# Mutations in a nanobody against a multi-ubiquitin domain-containing protein

The target is a multi-ubiquitin domain-containing protein from Sphingomonadaceae.

Target sequence: MSSNPTTFHGEPGDRKPVDWDDSSELHLHEDNGGVLHRFKTIRRGTLAELIDVVMDLPEDEQPRYSIQKAGDHRLEIGEIRALFSRPDFPGNKG

Starting nanobody, numbered sequentially along the chain: QVQLQESGGGLVQAGGSLRLSCAASGNTFRVLIVGWYRQAPGKEREFVAAIYVPGDTNYADSVKGRFTISRDNAKNTVYLQMNSLKPEDTAVYYCASNSGRYWGQGTQVTVSS

The predicted pose of the binder on its target:
Amino acid sequence: MSSNPTTFHGEPGDRKPVDWDDSSELHLHEDNGGVLHRFKTIRRGTLAELIDVVMDLPEDEQPRYSIQKAGDHRLEIGEIRALFSRPDFPGNKG
Amino acid sequence: QVQLQESGGGLVQAGGSLRLSCAASGNTFRVLIVGWYRQAPGKEREFVAAIYVPGDTNYADSVKGRFTISRDNAKNTVYLQMNSLKPEDTAVYYCASNSGRYWGQGTQVTVSS
């Protein structure tokens, strides 16, 4: 039995610094309706570089992509958008 | 921050061939999808062909079998080989990245009968 359920709270830019240079992979979802998701590795780069790439895509195409960080941590579009919106994001937001 | 420059357009007789080039510069790491679109006078812009970083391609039905898109990653350049050209292919051809996020200025292709 889990004794520590995660509760979401509004959290501005006071979070622990993000390792924007973390080595990551950009993945494309091959099939939205399948039982097992297939992913194709599109590009390798730093976390910041890959977020920049995804956010440069048309909004309706963005959810087809995810970012796999080192280890087993995978970022989906909601998390990618949140990271992009951080004041400390190093890329050019326009 | 990505610049796209088309070249290779011109005047050609029906049945002929042309090869268009789209050279990307600037932050080319952002470029995952490069596509060609075309617009004839008085008509809406239409999709022609696209190529993705993994090499997958997609073509409009009207050009399938006649046009081939390819990429030279070392030169950050995408090519559109247009064969068996018809007067209906006359248009300004535009290179675009990431489904229309960045656009080139266009190159005129005119196919005479």
């Amino acid at each position: 039995m889990s004794s520590n359920p995660t509760t979401f709270h509004g959290e501005p830019g006071d979070r622990k610094p993000v390792d924007w240079d973390d080595s990551s992979e950009l993945h494309l979802h091959e099939d939205n309706g399948g039982v097992l998701h297939r992913f194709k590795t599109i590009r390798r780069g730093t976390l910041a570089e890959l977020i920049d790439v995804v956010m440069d895509l048309p909004e309706d195409e963005q959810p087809r992509y995810s970012i796999q960080k080192a280890g087993d941590h995978r970022l989906e579009i909601g998390e990618i958008r949140a990271l992009f919106s951080r004041p400390d994001f190093p890329g050019n937001k326009g | 921050q990505v610049q796209l420059q088309e070249s290779g357009g011109g005047l050609v007789q029906a049945g002929g061939s042309l090869r268009l080039s789209c050279a990307a510069s600037g932050n080319t790491f952002r470029v995952l999808i490069v596509g060609w679109y075309r617009q004839a006078p008085g008509k809406e812009r239409e999709f022609v062909a696209a190529i993705y970083v993994p090499g997958d391609t997609n073509y409009a039905d009207s050009v399938k079998g006649r046009f081939t898109i390819s990429r030279d990653n070392a030169k950050n350049t995408v090519y559109l080989q247009m064969n068996s050209l018809k007067p209906e292919d006359t248009a300004v051809y535009y290179c675009a990245s990431n489904s229309g996020r960045y656009w080139g200025q266009g190159t005129q292709v005119t196919v005479s009968s």

All structures and binding effects described here are computed rather than measured.

## Step 1: glycine in place of Arg101

With glycine in place of Arg101 in CDR3, predicted binding trails that of the starting nanobody, which remains the working design. Arginine lies against target Asp56 and forms a salt bridge with it. Glycine can do neither, a likely cause of the loss, although the variant has no reliable pose.

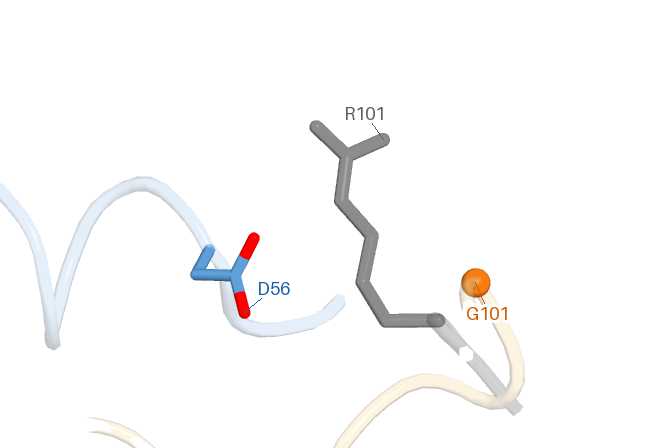
Glycine (orange) in place of Arg101 (gray), overlaid on the earlier pose beside target Asp56 (blue). Dashes in these pictures mark polar contacts in a single prediction; the description keeps to bonds found in a majority of the models.

## Step 2: asparagine in place of Phe29, lysine in place of Arg101

With asparagine at CDR1 position 29 and lysine at 101, the binder is predicted to underperform the working design. Phe29 rests against target Arg43, Glu49, Leu50 and Val53, while Arg101 pairs with target Asp56. The new contacts are uncertain, and this step cannot separate the mutations.

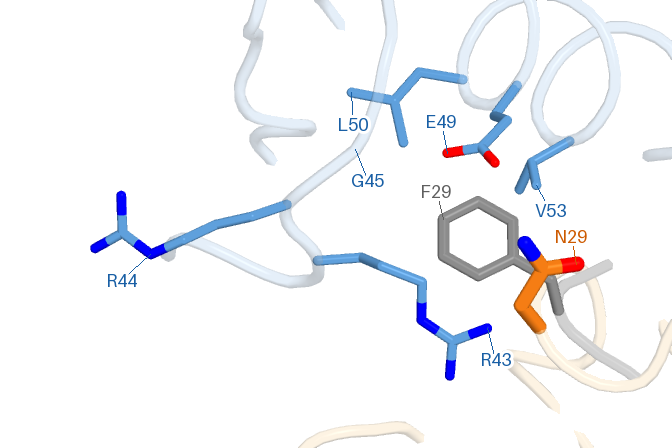
Asparagine in place of Phe29, overlaid on the earlier pose near target Arg43, Glu49, Leu50 and Val53.

## Step 3: asparagine in place of Phe29

Carrying only the asparagine, the modelled complex appears less stable than that of the working design. No dependable pose emerges, but a small polar amide probably covers target Leu50 and Val53 less well than a phenyl ring.

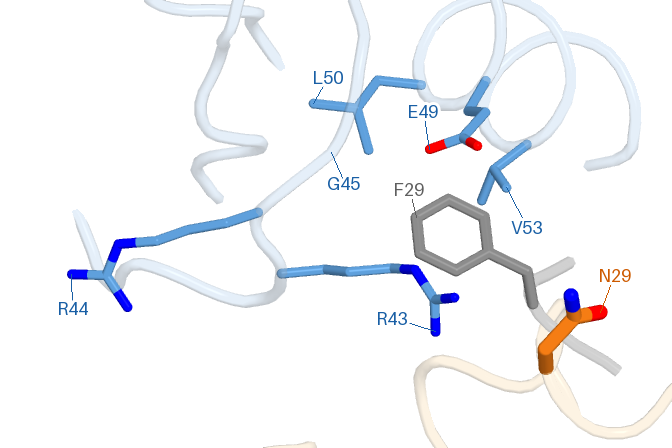
Asparagine in place of Phe29, with target Arg43, Glu49, Leu50 and Val53.

## Step 4: leucine in place of Val53, tryptophan in place of Arg101

The predicted consequence of leucine at binder position 53 and tryptophan at 101 is a loss of binding. The original CDR2 valine touches target Ile42 and Arg43. Leucine adds bulk there and tryptophan removes the charge facing target Asp56; with the variant's placement unresolved, either could be responsible.

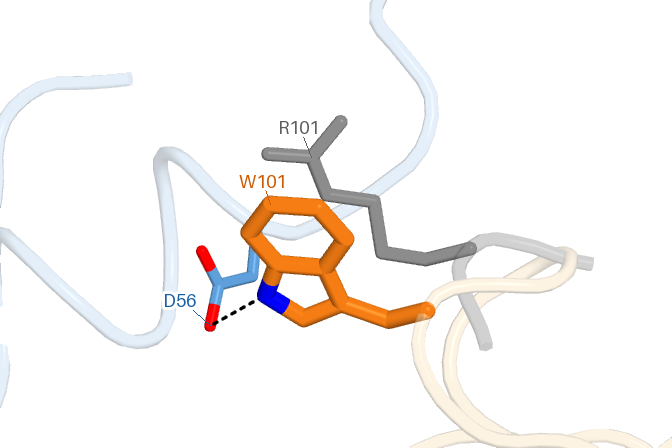
Tryptophan in place of Arg101, with target Asp56.

## Step 5: serine in place of Phe29

Computed binding with serine at 29 falls short of the working design's. Its pose is uncertain, but serine, like asparagine, retains the backbone that hydrogen-bonds to target Arg43, so the missing ring is the likelier cause.

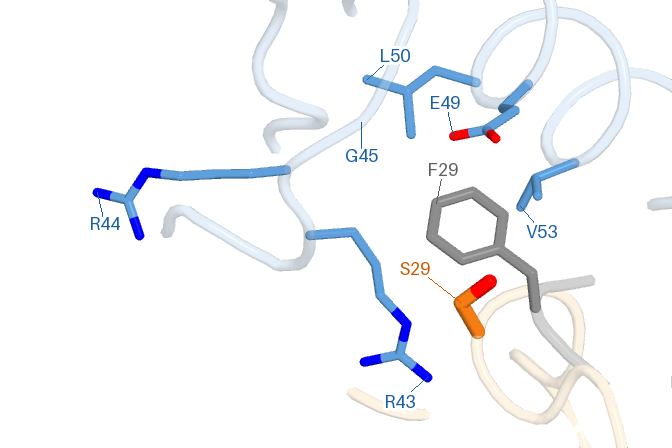
Serine in place of Phe29, with target Arg43, Glu49, Leu50 and Val53.

## Step 6: tyrosine in place of Leu32

With tyrosine at CDR1 position 32, the binder is expected to underperform the working design. Leucine sits in a largely hydrophobic patch of target Leu26, Ile42, Val53, Leu57 and Tyr65. Tyrosine may be too large or polar for it, though the variant cannot be placed with confidence.

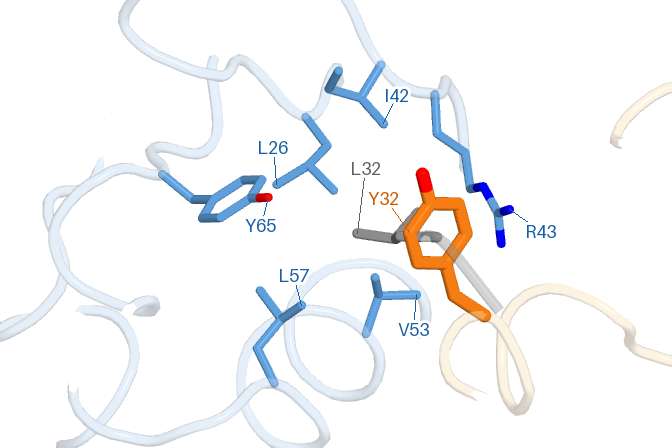
Tyrosine in place of Leu32, with target Leu26, Ile42, Val53, Leu57 and Tyr65.

## Step 7: tyrosine in place of Ser99

Carrying tyrosine at CDR3 position 99, the modelled complex appears far more stable than that of the working design. Serine only hydrogen-bonds to target Glu61. Tyrosine spreads across target Leu57, Pro58, Glu61 and Tyr65 and hydrogen-bonds to Tyr65, apparently burying surface beyond serine's reach. This variant becomes the working design.

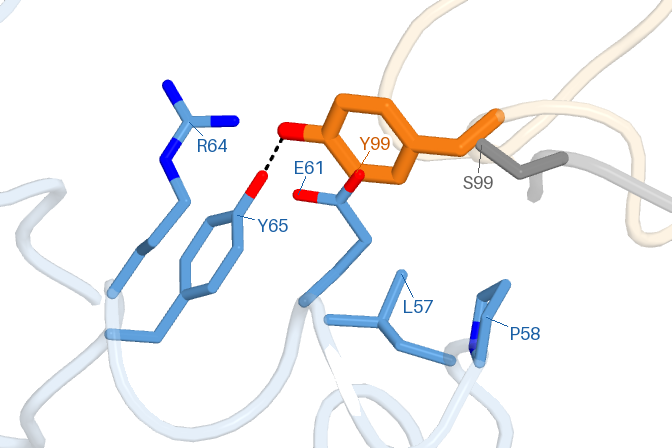
Tyrosine in place of Ser99, with target Leu57, Pro58, Glu61 and Tyr65.

## Step 8: serine in place of Asn98, lysine in place of Arg101

Serine at 98 and lysine at 101, both in CDR3, bring a large predicted loss against the working design. Asn98 packs against target Leu57, whereas serine only grazes target Asp56, Leu57 and Pro58. Lysine keeps the salt bridge to target Asp56 and the hydrogen bond to its backbone, but leans on that residue instead of Pro58, which arginine reaches in the working design. Looser packing may explain the loss.

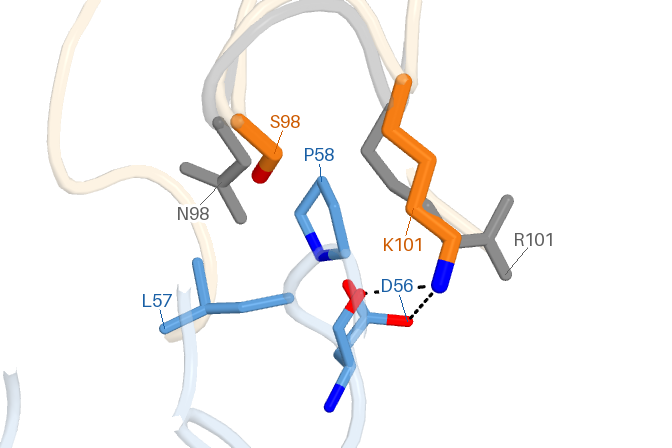
Serine in place of Asn98 and lysine in place of Arg101, with target Asp56, Leu57 and Pro58.

## Step 9: isoleucine in place of Val53

Predicted binding with isoleucine at binder position 53 resembles that of the working design. Both side chains touch target Ile42, while binder Leu32 loses contact with target Arg43. The extra carbon seems to add little, and valine stays.

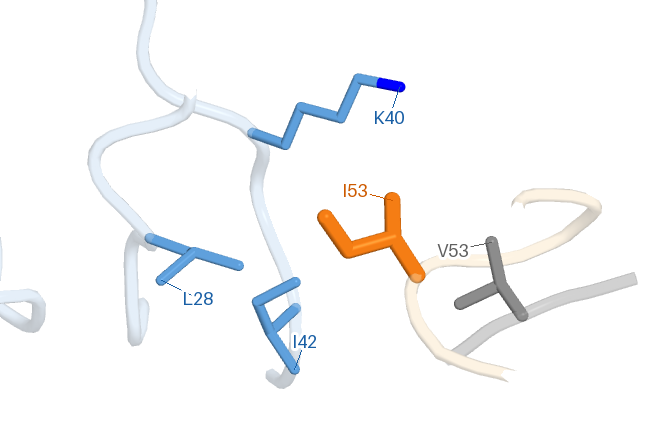
Isoleucine in place of binder Val53, with the old binder overlaid on the new pose near target Leu28, Lys40 and Ile42.

## Step 10: serine in place of Asn98

With serine at 98 alone, the binder is predicted to underperform the working design by a wide margin. A loss like that in step 8 therefore needs no lysine. The pose is unresolved, but serine may be too short to replace asparagine against target Leu57.

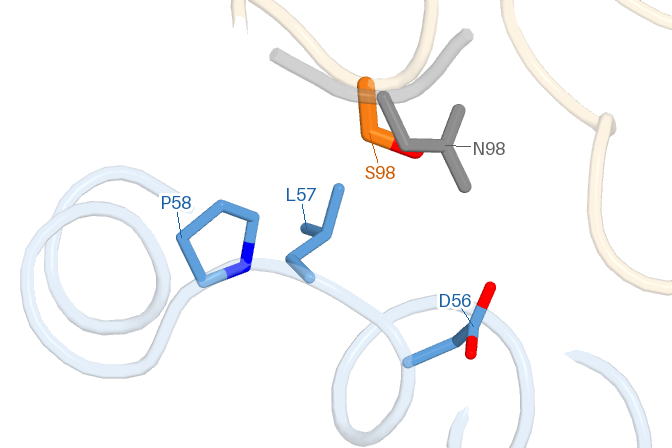
Serine in place of Asn98, with target Asp56, Leu57 and Pro58.

## Step 11: methionine in place of Phe29

Carrying methionine at 29, the modelled complex appears less stable than that of the working design. The backbone hydrogen bond to target Arg43 survives, as does packing against Arg43 and Glu49, but contact with target Leu50 and Val53 disappears. Hydrophobicity alone seems insufficient without the ring's breadth.

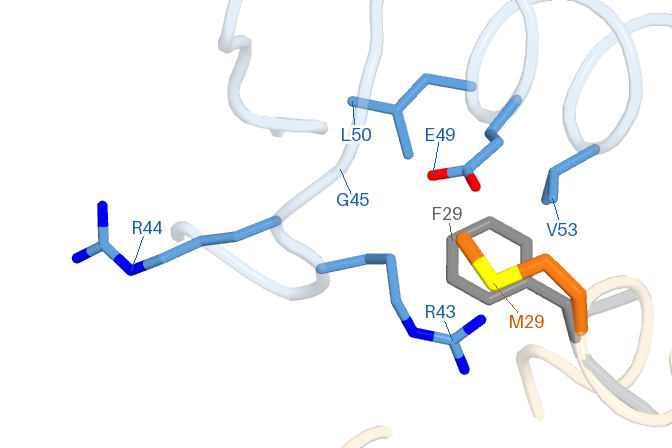
Methionine in place of Phe29, with target Arg43, Glu49, Leu50 and Val53.

## Step 12: glutamate in place of Asp56, asparagine in place of Tyr99

The computed consequence of glutamate at binder position 56 and asparagine at 99 is a large loss. The CDR2 aspartate has no steady partner in the working design; glutamate forms a salt bridge with target Arg64, and binder Pro54 gains contact with target Lys40. Asparagine, however, offers only a hydrogen bond to target Glu61. Losing tyrosine's contacts probably outweighs the gains, though neither mutation is tested alone.

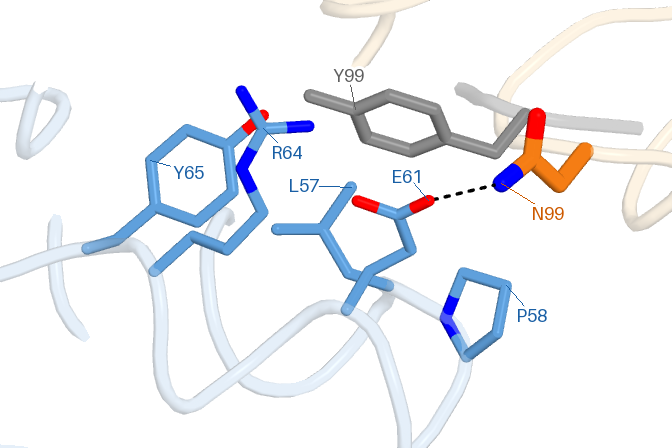
Asparagine in place of Tyr99, with target Leu57, Pro58, Glu61 and Tyr65.

## Step 13: phenylalanine in place of Tyr52

Predicted binding with phenylalanine at CDR2 position 52 surpasses that of the working design, and the mutation is carried forward. Without its hydroxyl, the ring still meets target Leu28 but no longer Ile42, and binder Leu32 loses contact with target Arg43. These changes do not explain the gain.

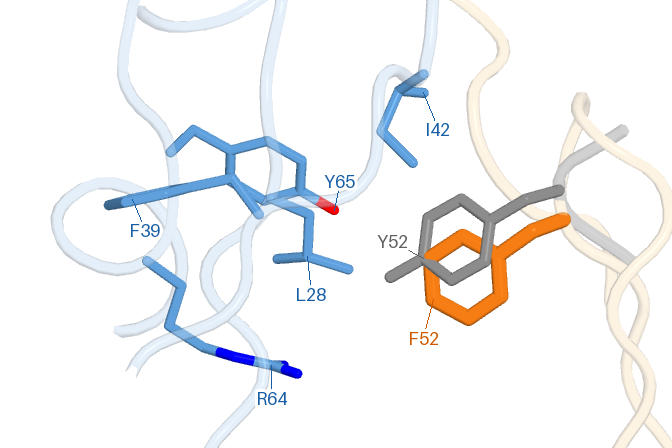
Phenylalanine in place of Tyr52, with target Leu28, Phe39 and Ile42.

## Step 14: lysine in place of Tyr99

With lysine at 99, the binder is expected to fall far below the working design. Lysine lies against target Glu61 and forms a salt bridge with it, but gives up target Leu57, Pro58 and Tyr65. Binder Arg101 also loses target Pro58, and binder Val53 shifts from target Arg43 to Ile42. A charge pair apparently cannot replace the aromatic packing.

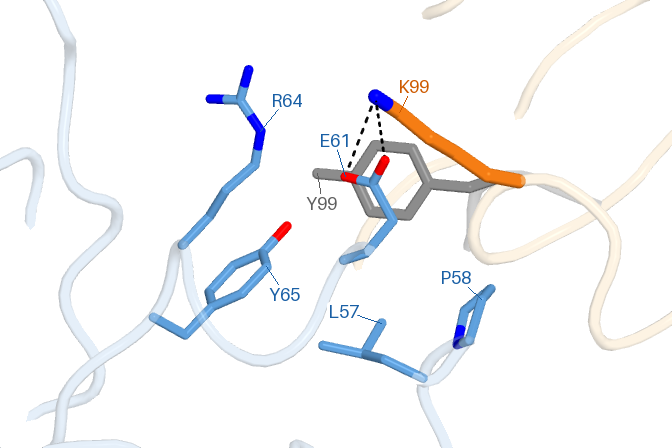
Lysine in place of Tyr99, with target Leu57, Pro58, Glu61 and Tyr65.

## Step 15: isoleucine in place of Val31, valine in place of Leu32

Carrying isoleucine at 31 and valine at 32, the modelled complex appears more stable, and both CDR1 mutations join the working design. Position 31 keeps its backbone hydrogen bond to target Arg43. Valine retains target Ile42 and Tyr65 but loses target Leu26, Val53 and Leu57, while binder Phe52 gains target Lys40. The contacts offer no clear explanation, and neither mutation can be credited alone.

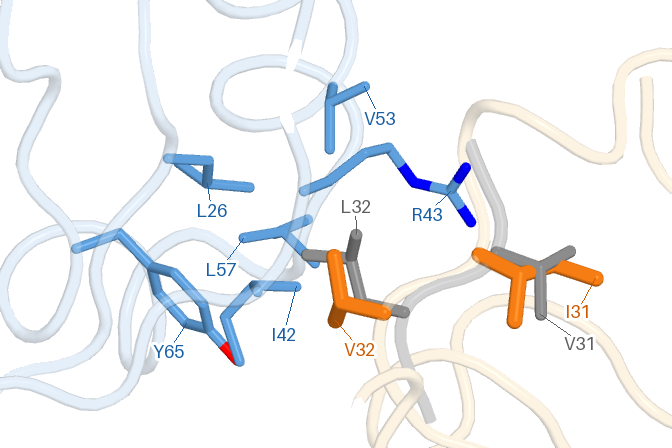
Isoleucine in place of Val31 and valine in place of Leu32, with target Ile42, Arg43 and Tyr65.

## Step 16: isoleucine in place of Val32

Isoleucine at 32 makes essentially no predicted difference, so the working design keeps valine. Isoleucine reaches target Leu57 as well as Ile42 and Tyr65, and binder Phe52 gains target Ile42. Meanwhile, binder Tyr99 loses target Leu57 and Pro58, and binder Pro54 loses target Lys40. These changes may cancel.

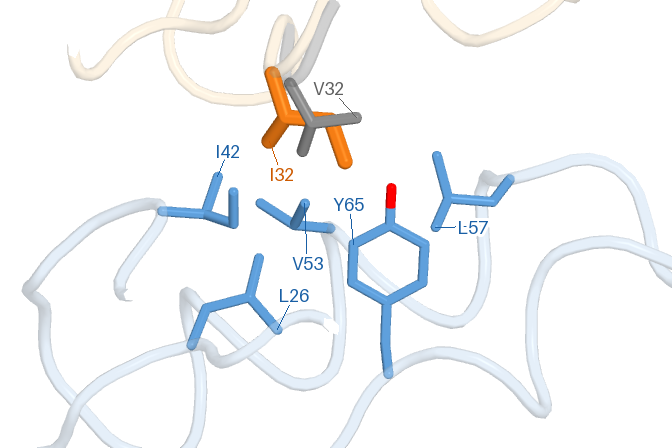
Isoleucine in place of Val32, with target Ile42, Leu57 and Tyr65.

## What the target wants from a binder

The best design, from step 15, carries Ile31, Val32, Phe52 and Tyr99. Its interface is confidently modelled, and it is predicted to bind far better than the starting nanobody.

Final sequence: QVQLQESGGGLVQAGGSLRLSCAASGNTFRIVIVGWYRQAPGKEREFVAAIFVPGDTNYADSVKGRFTISRDNAKNTVYLQMNSLKPEDTAVYYCASNYGRYWGQGTQVTVSS

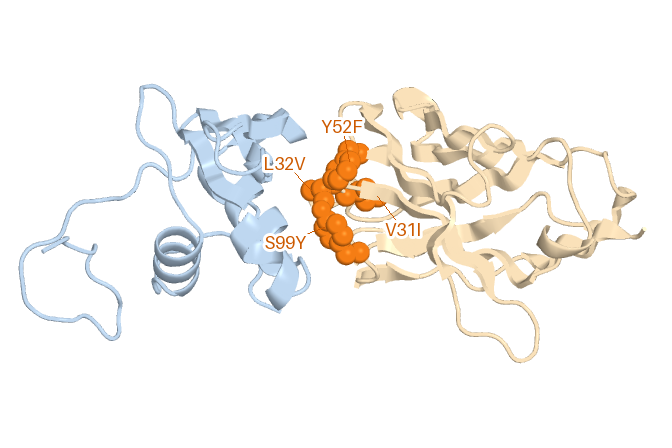
The final complex, with the target pale blue, the binder pale orange and the mutated side chains as orange spheres.

The predictions favor aromatic side chains over the target's hydrophobic patches: binder Phe29 against target Leu50 and Val53, and binder Tyr99 across target Leu57, Pro58 and Tyr65. They also favor asparagine at binder position 98, phenylalanine at 52, and an aliphatic residue at 32, where valine and isoleucine fare alike beside Ile31. Either of those also serves at binder position 53.

Polar contacts surround this packing in the final model. Binder Arg30 and Arg101 form salt bridges with target Asp56, which also hydrogen-bonds to binder Tyr102. Binder Asp56 pairs with target Lys40, and the binder backbone at 29 and 31 hydrogen-bonds to target Arg43.

In the binder, the predictions disfavor small polar residues or methionine at 29, tyrosine at 32, serine at 98, glycine at 101, and trading the ring at 99 for a hydrogen bond or salt bridge to target Glu61.